The target was the peptidase M15-like protein.

Target sequence: MITSKHFTEKEFQKCTPSCSLQDMDQGFINQLDELRKEAGIPLVLSSAYRSPAWEKSKGRSGDGDHPQKKGVDIRCNTSANRYKILKAAYKLGIRRIGIAKTYIHIGSGDNLPDDVAWMY

Starting minibinder sequence: SSGLTDEEYEEAMEEYVKVVAKYAKIWAKDQRAIGNPGITVDSEDFKEYVNEELDMFEDRYPDMTEEQKEEFREKIKARVRQ

Computed backbone of the complex, before any changes:
Amino acid sequence: MITSKHFTEKEFQKCTPSCSLQDMDQGFINQLDELRKEAGIPLVLSSAYRSPAWEKSKGRSGDGDHPQKKGVDIRCNTSANRYKILKAAYKLGIRRIGIAKTYIHIGSGDNLPDDVAWMY
Amino acid sequence: SSGLTDEEYEEAMEEYVKVVAKYAKIWAKDQRAIGNPGITVDSEDFKEYVNEELDMFEDRYPDMTEEQKEEFREKIKARVRQ
């Protein structure tokens, strides 16, 4: 059973696509809990687990962080919160970061390029 | 057939529009504070912001017509203008 100190089942149900905390990798959830603690702000998830089939239906490979259960998109709408999340992610050694206007992606998927920060 | 009635879709859209407008106001205020003081609902960066939010909504409702997408955009603009 996958557990989290800071994230509830309802938060995963509200993601797009809807999912469950039980769909996630425990090690990654532990990283996410540490990120919440280090960033010092609430982290609101907009996306988490995405099945390989769902990803392929959107034109993606299906091998990314989200289908590997090791990725989330965190709603992020201010420069200050973006800075806090990025600073915490780097300090914690999170190796895959995507930056959009409305969210930050963090991921630790296997067999993917590491130490990358990209823009959408 | 998505499994939702027209009424259920409209309720879902209205709830999402409320959330997006709230965050868009926060985002626009932050943008003005840090170096984009002229940002309005007509600014290109604001349009891109709204399109990111629309893309996420469209992921749940992939059969949205262009008219429904424009309704989404207009509802966001209207709420932010207030």
């Amino acid at each position: 059973m996958i557990t989290s100190k800071h994230f509830t089942e309802k938060e995963f149900q509200k993601c797009t696509p809807s999912c469950s905390l039980q769909d996630m990798d425990q090690g990654f959830i532990n990283q996410l809990d540490e990120l919440r603690k280090e960033a010092g702000i609430p982290l609101v998830l907009s996306s988490a687990y995405r099945s390989p089939a769902w990803e392929k239906s959107k034109g993606r490979s299906g091998d990314g962080d989200h289908p590997q259960k090791k990725g989330v998109d965190i709603r992020c709408n201010t420069s200050a919160n973006r800075y806090k999340i990025l600073k915490a992610a780097y300090k914690l050694g999170i190796r895959r970061i995507g930056i959009a206007k409305t969210y930050i992606h963090i991921g630790s998927g296997d067999n993917l390029p590491d130490d990358v920060a990209w823009m959408y | 057939s998505s499994g939702l009635t027209d009424e259920e879709y409209e309720e879902a859209m209205e709830e999402y529009v409320k959330v997006v407008a709230k965050y868009a106001k926060i985002w626009a205020k932050d943008q003005r504070a840090i170096g984009n003081p002229g940002i309005t609902v007509d600014s290109e960066d604001f349009k891109e912001y709204v399109n990111e939010e629309l893309d996420m909504f469209e992921d749940r409702y992939p059969d949205m017509t262009e008219e429904q997408k424009e309704e989404f955009r207009e509802k966001i603009k209207a709420r932010v203008r207030q």

Every structure and binding outcome described here was predicted by computation rather than measured.

## Mutant 1: position 5

Swapping binder threonine 5 to serine was predicted to be harmless but brought no gain. Neither side chain at this loop position engaged the target consistently. Elsewhere, binder Asp59 stopped resting against target Lys58, without apparent cost. The starting design remained the reference, the basis for further swaps and comparisons.

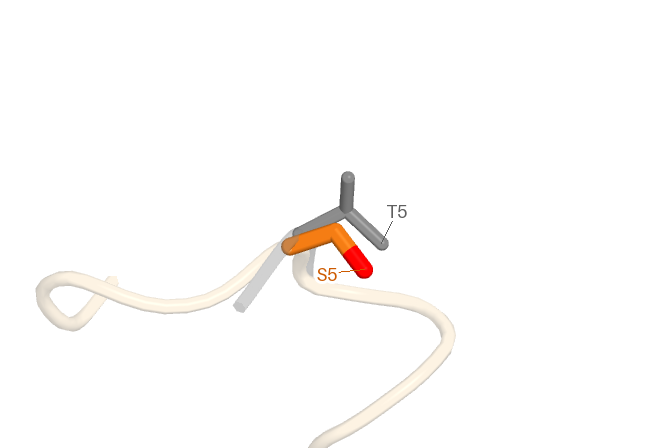
Threonine 5 to serine, with the old binder overlaid on the new pose (old side chain gray, new orange; target residues, blue elsewhere, are too distant to appear). Dashes in these pictures mark polar contacts in a single prediction; the discussion ignores those that don't recur across predictions.

## Mutant 2: position 30

Changing aspartate 30 to glutamine, in the binder's first helix, was predicted to be damaging. Aspartate had lain against target Thr78 and Ser79, hydrogen bonding to the serine's backbone and side chain. The mutant could not be placed reliably, suggesting that a longer, neutral amide suited this site poorly.

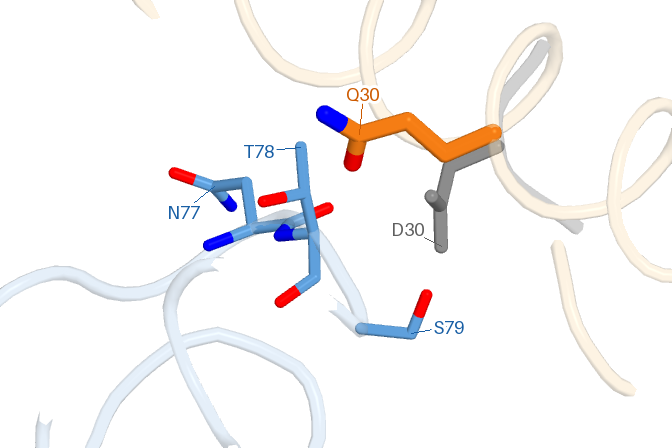
Aspartate 30 to glutamine, overlaid on the earlier pose beside target Asn77, Thr78 and Ser79.

## Mutant 3: position 38

With the swap of binder glycine 38 to aspartate, predicted affinity rose sharply. Neither residue made lasting contact with the target, so the contacts did not explain the gain. Replacing a flexible glycine may have steadied this loop. The mutant became the reference.

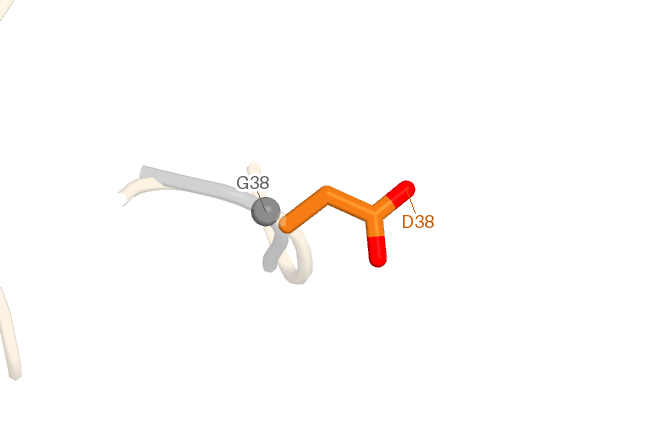
Glycine 38 to aspartate, with no target residue near enough to draw.

## Mutant 4: positions 23 and 34

Two swaps in the binder's first helix, tyrosine 23 to phenylalanine and isoleucine 34 to phenylalanine, had a strongly negative predicted effect. Tyr23 had leaned against target Arg75 and Asn77, and Ile34 against target Ser79. No dependable binding mode remained, and the lost hydroxyl at one position could not be separated from the added bulk at the other.

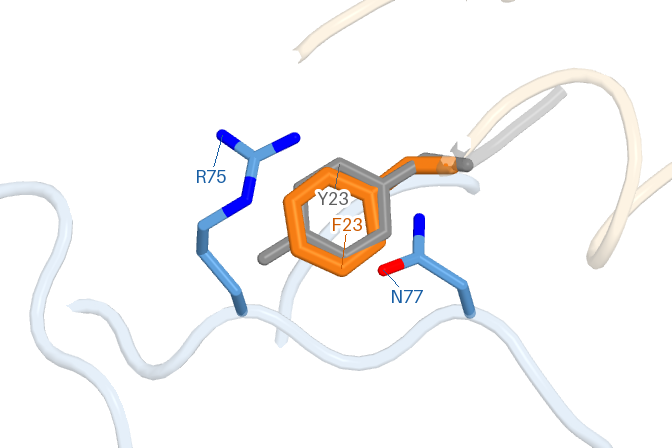
Tyrosine 23 to phenylalanine, beside target Arg75 and Asn77.

## Mutant 5: positions 16 and 39

Swapping binder tyrosine 16 to serine and isoleucine 39 to leucine made the modelled interaction stronger. Tyr16, in the first helix, had only grazed target Arg75, while the serine had no persistent partner, nor did either residue at loop position 39. The contacts offered no clear explanation. Both swaps were carried into the new reference.

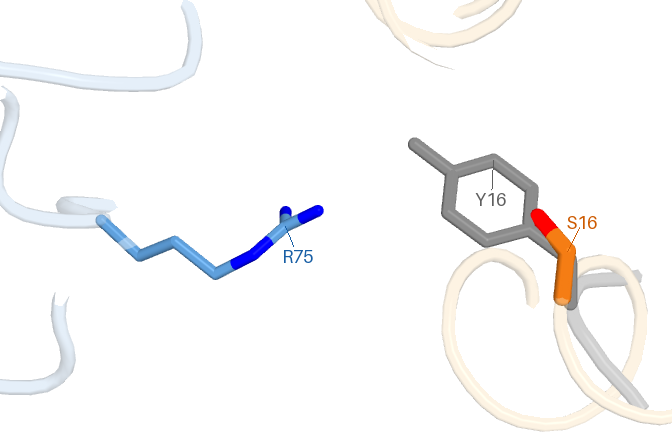
Tyrosine 16 to serine, near target Arg75.

## Mutant 6: positions 52 and 56

Changing glutamate 52 to glutamine and methionine 56 to threonine, in the binder's second helix, was predicted to be very harmful. Glu52 had nestled against the target's Ala100–Thr102 loop, hydrogen bonding to the backbone of Lys101 and Thr102 and to the threonine hydroxyl. Binder Met56 had touched target Tyr103. The mutant's placement was uncertain; losing the carboxylate was a plausible cause, though either swap could have contributed.

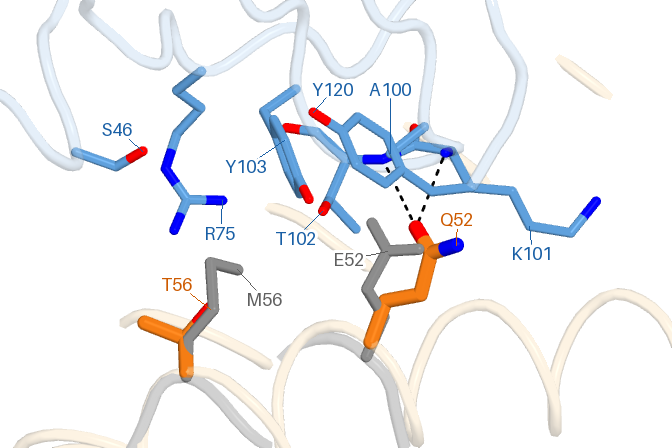
Glutamate 52 to glutamine and methionine 56 to threonine, among target residues including Ala100, Lys101, Thr102 and Tyr103.

## Mutant 7: position 23

The swap of binder tyrosine 23 to glutamine was predicted to be advantageous. The ring's contacts with target Arg75 and Asn77 gave way to hydrogen bonds with Asn77 from both backbone and side chain. An amide, able to donate and accept such bonds, probably complemented the asparagine better. Binder Tyr49 also settled against Asn77, while binder Arg60 lost a hydrogen bond to the backbone of target Cys15. This mutant became the reference.

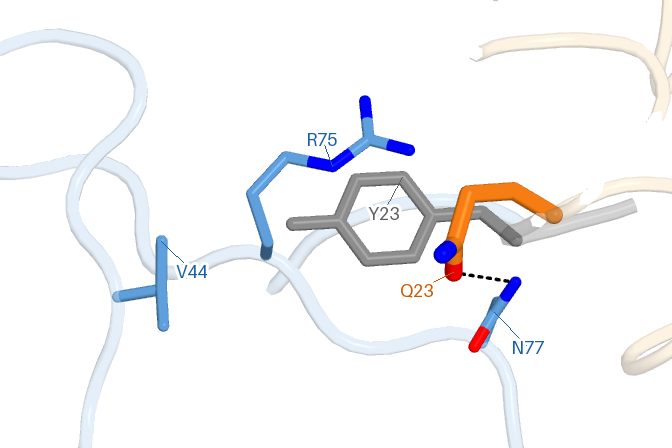
Tyrosine 23 to glutamine, with target Val44, Arg75 and Asn77.

## Mutant 8: position 49

On swapping tyrosine 49 to leucine in the binder's second helix, predicted affinity fell steeply. Tyrosine had spanned target Asn77, Lys101 and Thr102 and hydrogen bonded to Asn77. Leucine gave no convincing complex, presumably because it lacked both the reach and the hydroxyl.

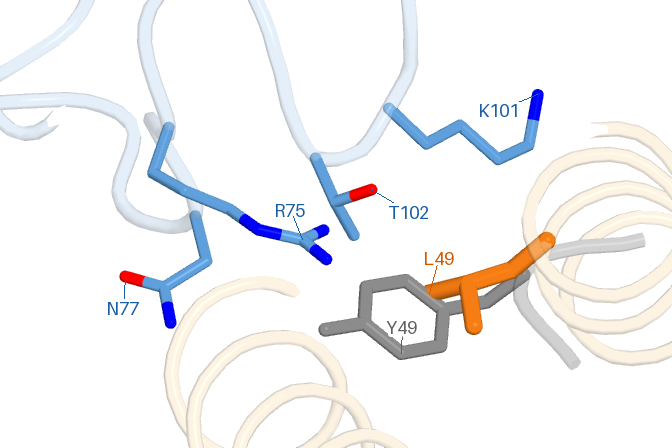
Tyrosine 49 to leucine, with target Arg75, Asn77, Lys101 and Thr102.

## Mutant 9: position 52

Changing binder glutamate 52 to valine was predicted to be severely damaging. In the reference, glutamate contacted the target from Ala100 to Tyr103. A short, branched hydrocarbon cannot reproduce its hydrogen bonds, which probably explained why no reliable arrangement emerged.

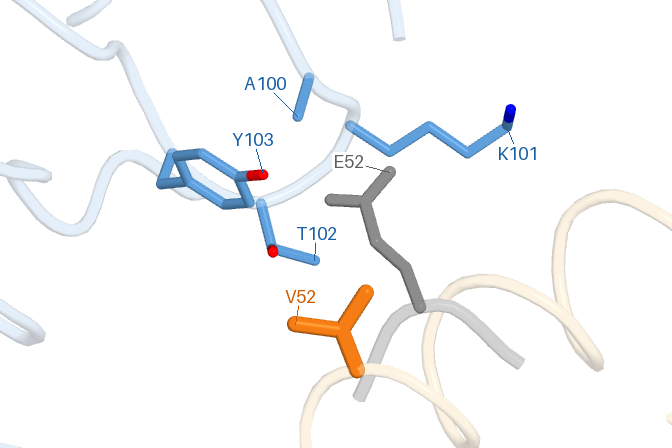
Glutamate 52 to valine, facing target Ala100 through Tyr103.

## Mutant 10: positions 30 and 59

Swapping binder aspartate 30 to proline and aspartate 59 to glutamine made the modelled interaction much weaker. Asp30 had hydrogen bonded to target Ser79, and Asp59, in the second helix, had rested on target Trp54. The new contacts could not be established. Proline may have distorted the first helix besides removing those bonds, but its effect was not isolated.

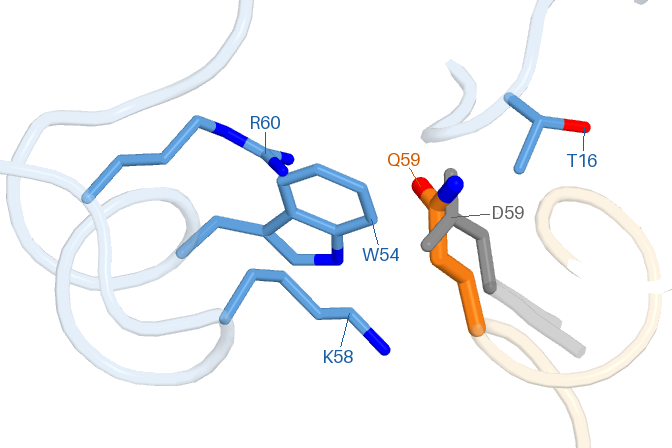
Aspartate 59 to glutamine, overlaid on the earlier pose near target Thr16, Trp54, Lys58 and Arg60.

## Mutant 11: positions 30 and 60

For binder aspartate 30 to alanine with arginine 60 to lysine, the predicted effect was strongly negative. Asp30 had held target Ser79, and the second helix's Arg60 had met target Thr16; the mutant's orientation was unresolved. Alanine favors helices and lysine retains the positive charge, so the missing hydrogen bonds seemed the likelier, though unproven, cause.

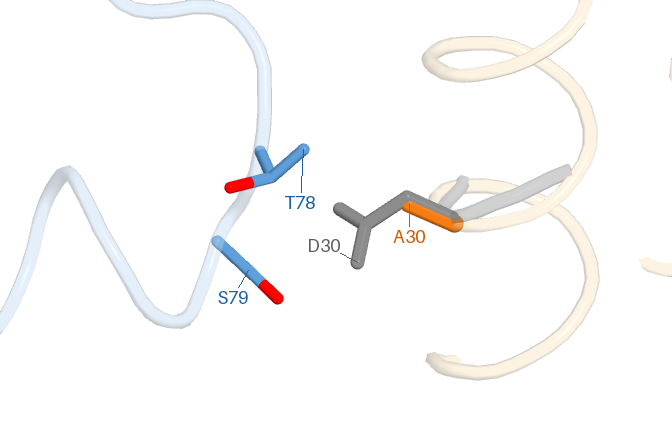
Aspartate 30 to alanine, overlaid on the earlier pose beside target Thr78 and Ser79.

## Mutant 12: positions 34 and 60

Changing binder isoleucine 34 to tyrosine and arginine 60 to threonine was predicted to be harmful. Their respective contacts with target Ser79 and Thr16 became marginal, perhaps because tyrosine fitted awkwardly and threonine was too short. Binder Tyr49 also stopped leaning on target Asn77. A new salt bridge from binder Asp45 to target Lys101 did not compensate.

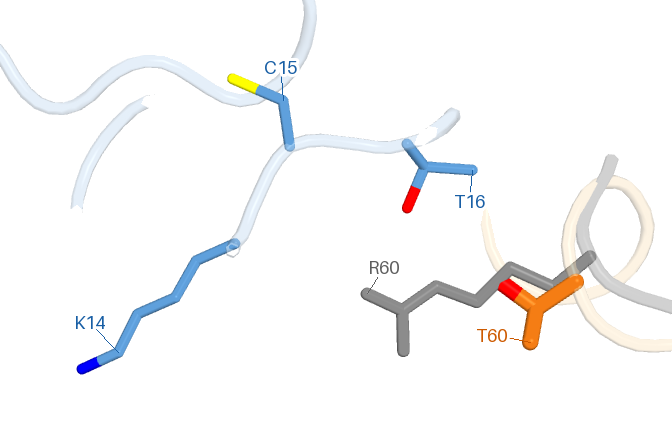
Arginine 60 to threonine, near target Lys14, Cys15 and Thr16.

## Mutant 13: positions 52 and 59

After swaps of binder glutamate 52 to histidine and aspartate 59 to valine, predicted affinity fell sharply. Histidine lost glutamate's hydrogen bonds and merely brushed target Tyr103, whereas valine retained target Trp54 and added Thr16. Binder Tyr49 disengaged from target Asn77, and binder Glu48 no longer lay against target Lys101. New contacts from binder Trp27 to target Thr102 and binder Asp45 to Lys101 suggested a shifted interface.

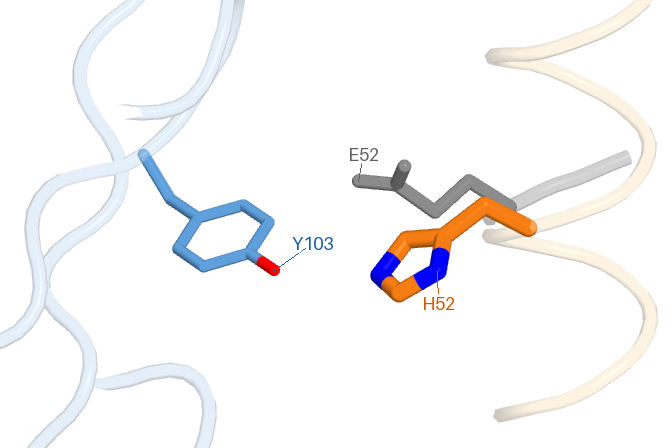
Glutamate 52 to histidine, near target Tyr103, with the old binder overlaid on the new pose.

## Mutant 14: position 49

Swapping binder tyrosine 49 to isoleucine was predicted to be highly damaging. As with leucine, no trustworthy complex resulted. Hydrophobicity alone apparently could not replace a hydroxyl-bearing ring that linked target Asn77 with Lys101 and Thr102.

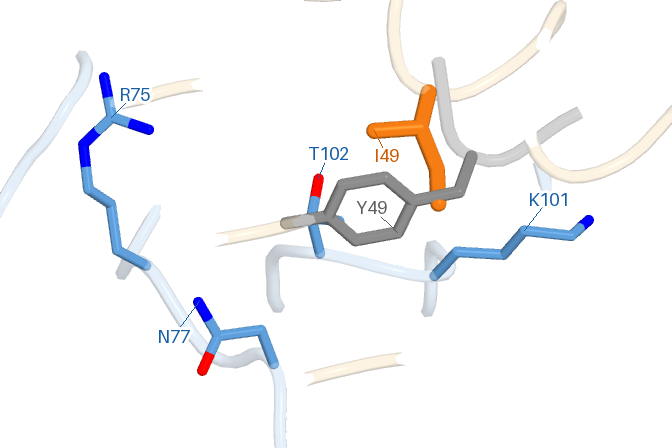
Tyrosine 49 to isoleucine, with target Arg75, Asn77, Lys101 and Thr102.

## Mutant 15: position 27

Changing tryptophan 27 to serine, in the binder's first helix, left the modelled interaction far weaker. The indole had lain against target Asn77, and without it the binder's position was ill defined. Serine was probably too small to supply that surface or support neighboring side chains.

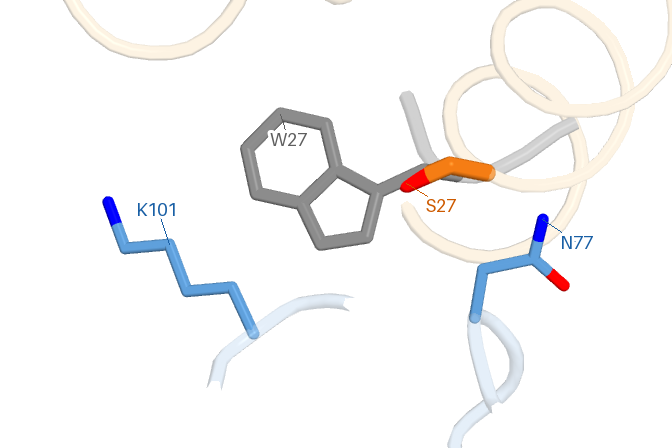
Tryptophan 27 to serine, with target Asn77 and Lys101.

## Mutant 16: position 52

The swap of binder glutamate 52 to aspartate had a large negative predicted effect. Aspartate kept the charge but, one methylene shorter, made no sustained target contact, implying that reach mattered. Binder Trp27 moved from target Asn77 to Lys101, binder Asp45 replaced Glu48 against that lysine, and binder Tyr49 lost its hydrogen bond to Asn77.

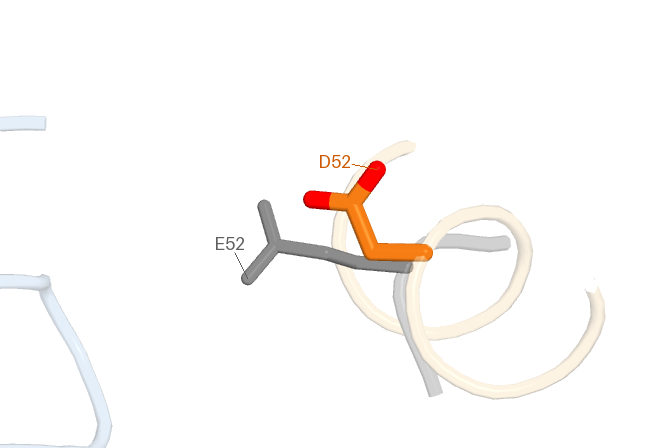
Glutamate 52 to aspartate, with the old binder overlaid on the new pose and no target residue near enough to draw.

## What the predictions favored

Mutant 7 was the best design, with a much stronger modelled interaction than the starting binder and a confidently predicted interface. It carried Ser16, Gln23, Asp38 and Leu39.

Final sequence: SSGLTDEEYEEAMEESVKVVAKQAKIWAKDQRAIGNPDLTVDSEDFKEYVNEELDMFEDRYPDMTEEQKEEFREKIKARVRQ

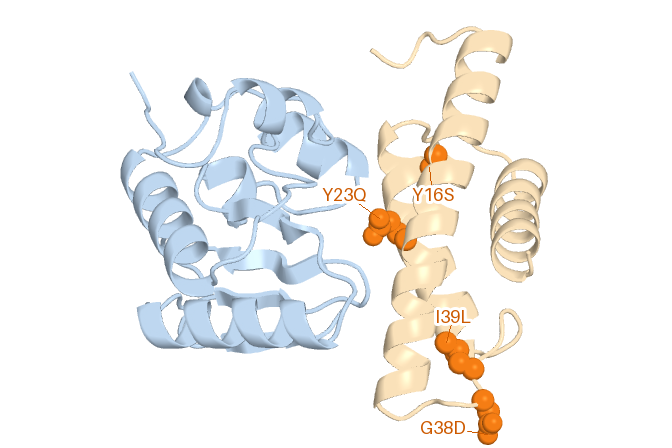
The final complex, with the target pale blue, the binder pale orange and the changed side chains as orange spheres.

The predictions favored two binder helices presenting precisely sized side chains to a largely polar surface. On the first, they preferred a hydrogen-bonding glutamine at 23 and a broad tryptophan at 27 for target Asn77, with aspartate at 30 for target Ser79. On the second, they preferred tyrosine at 49, bridging two target loops, and glutamate at 52, long enough to reach the backbone of target Lys101 and Thr102. Away from the interface, aspartate was strongly favored over glycine at binder position 38.

Other preferences were less certain. Binder Glu48 and Glu53 formed salt bridges with target Lys101 and Arg75, respectively, but were never varied, and binder Ile34, Met56, Asp59 and Arg60 were changed only in paired swaps, all unfavorable. The predictions argued most clearly against replacing the binder's Asp30, shrinking Trp27, making Tyr49 aliphatic, or altering Glu52, even to a shorter side chain of the same charge.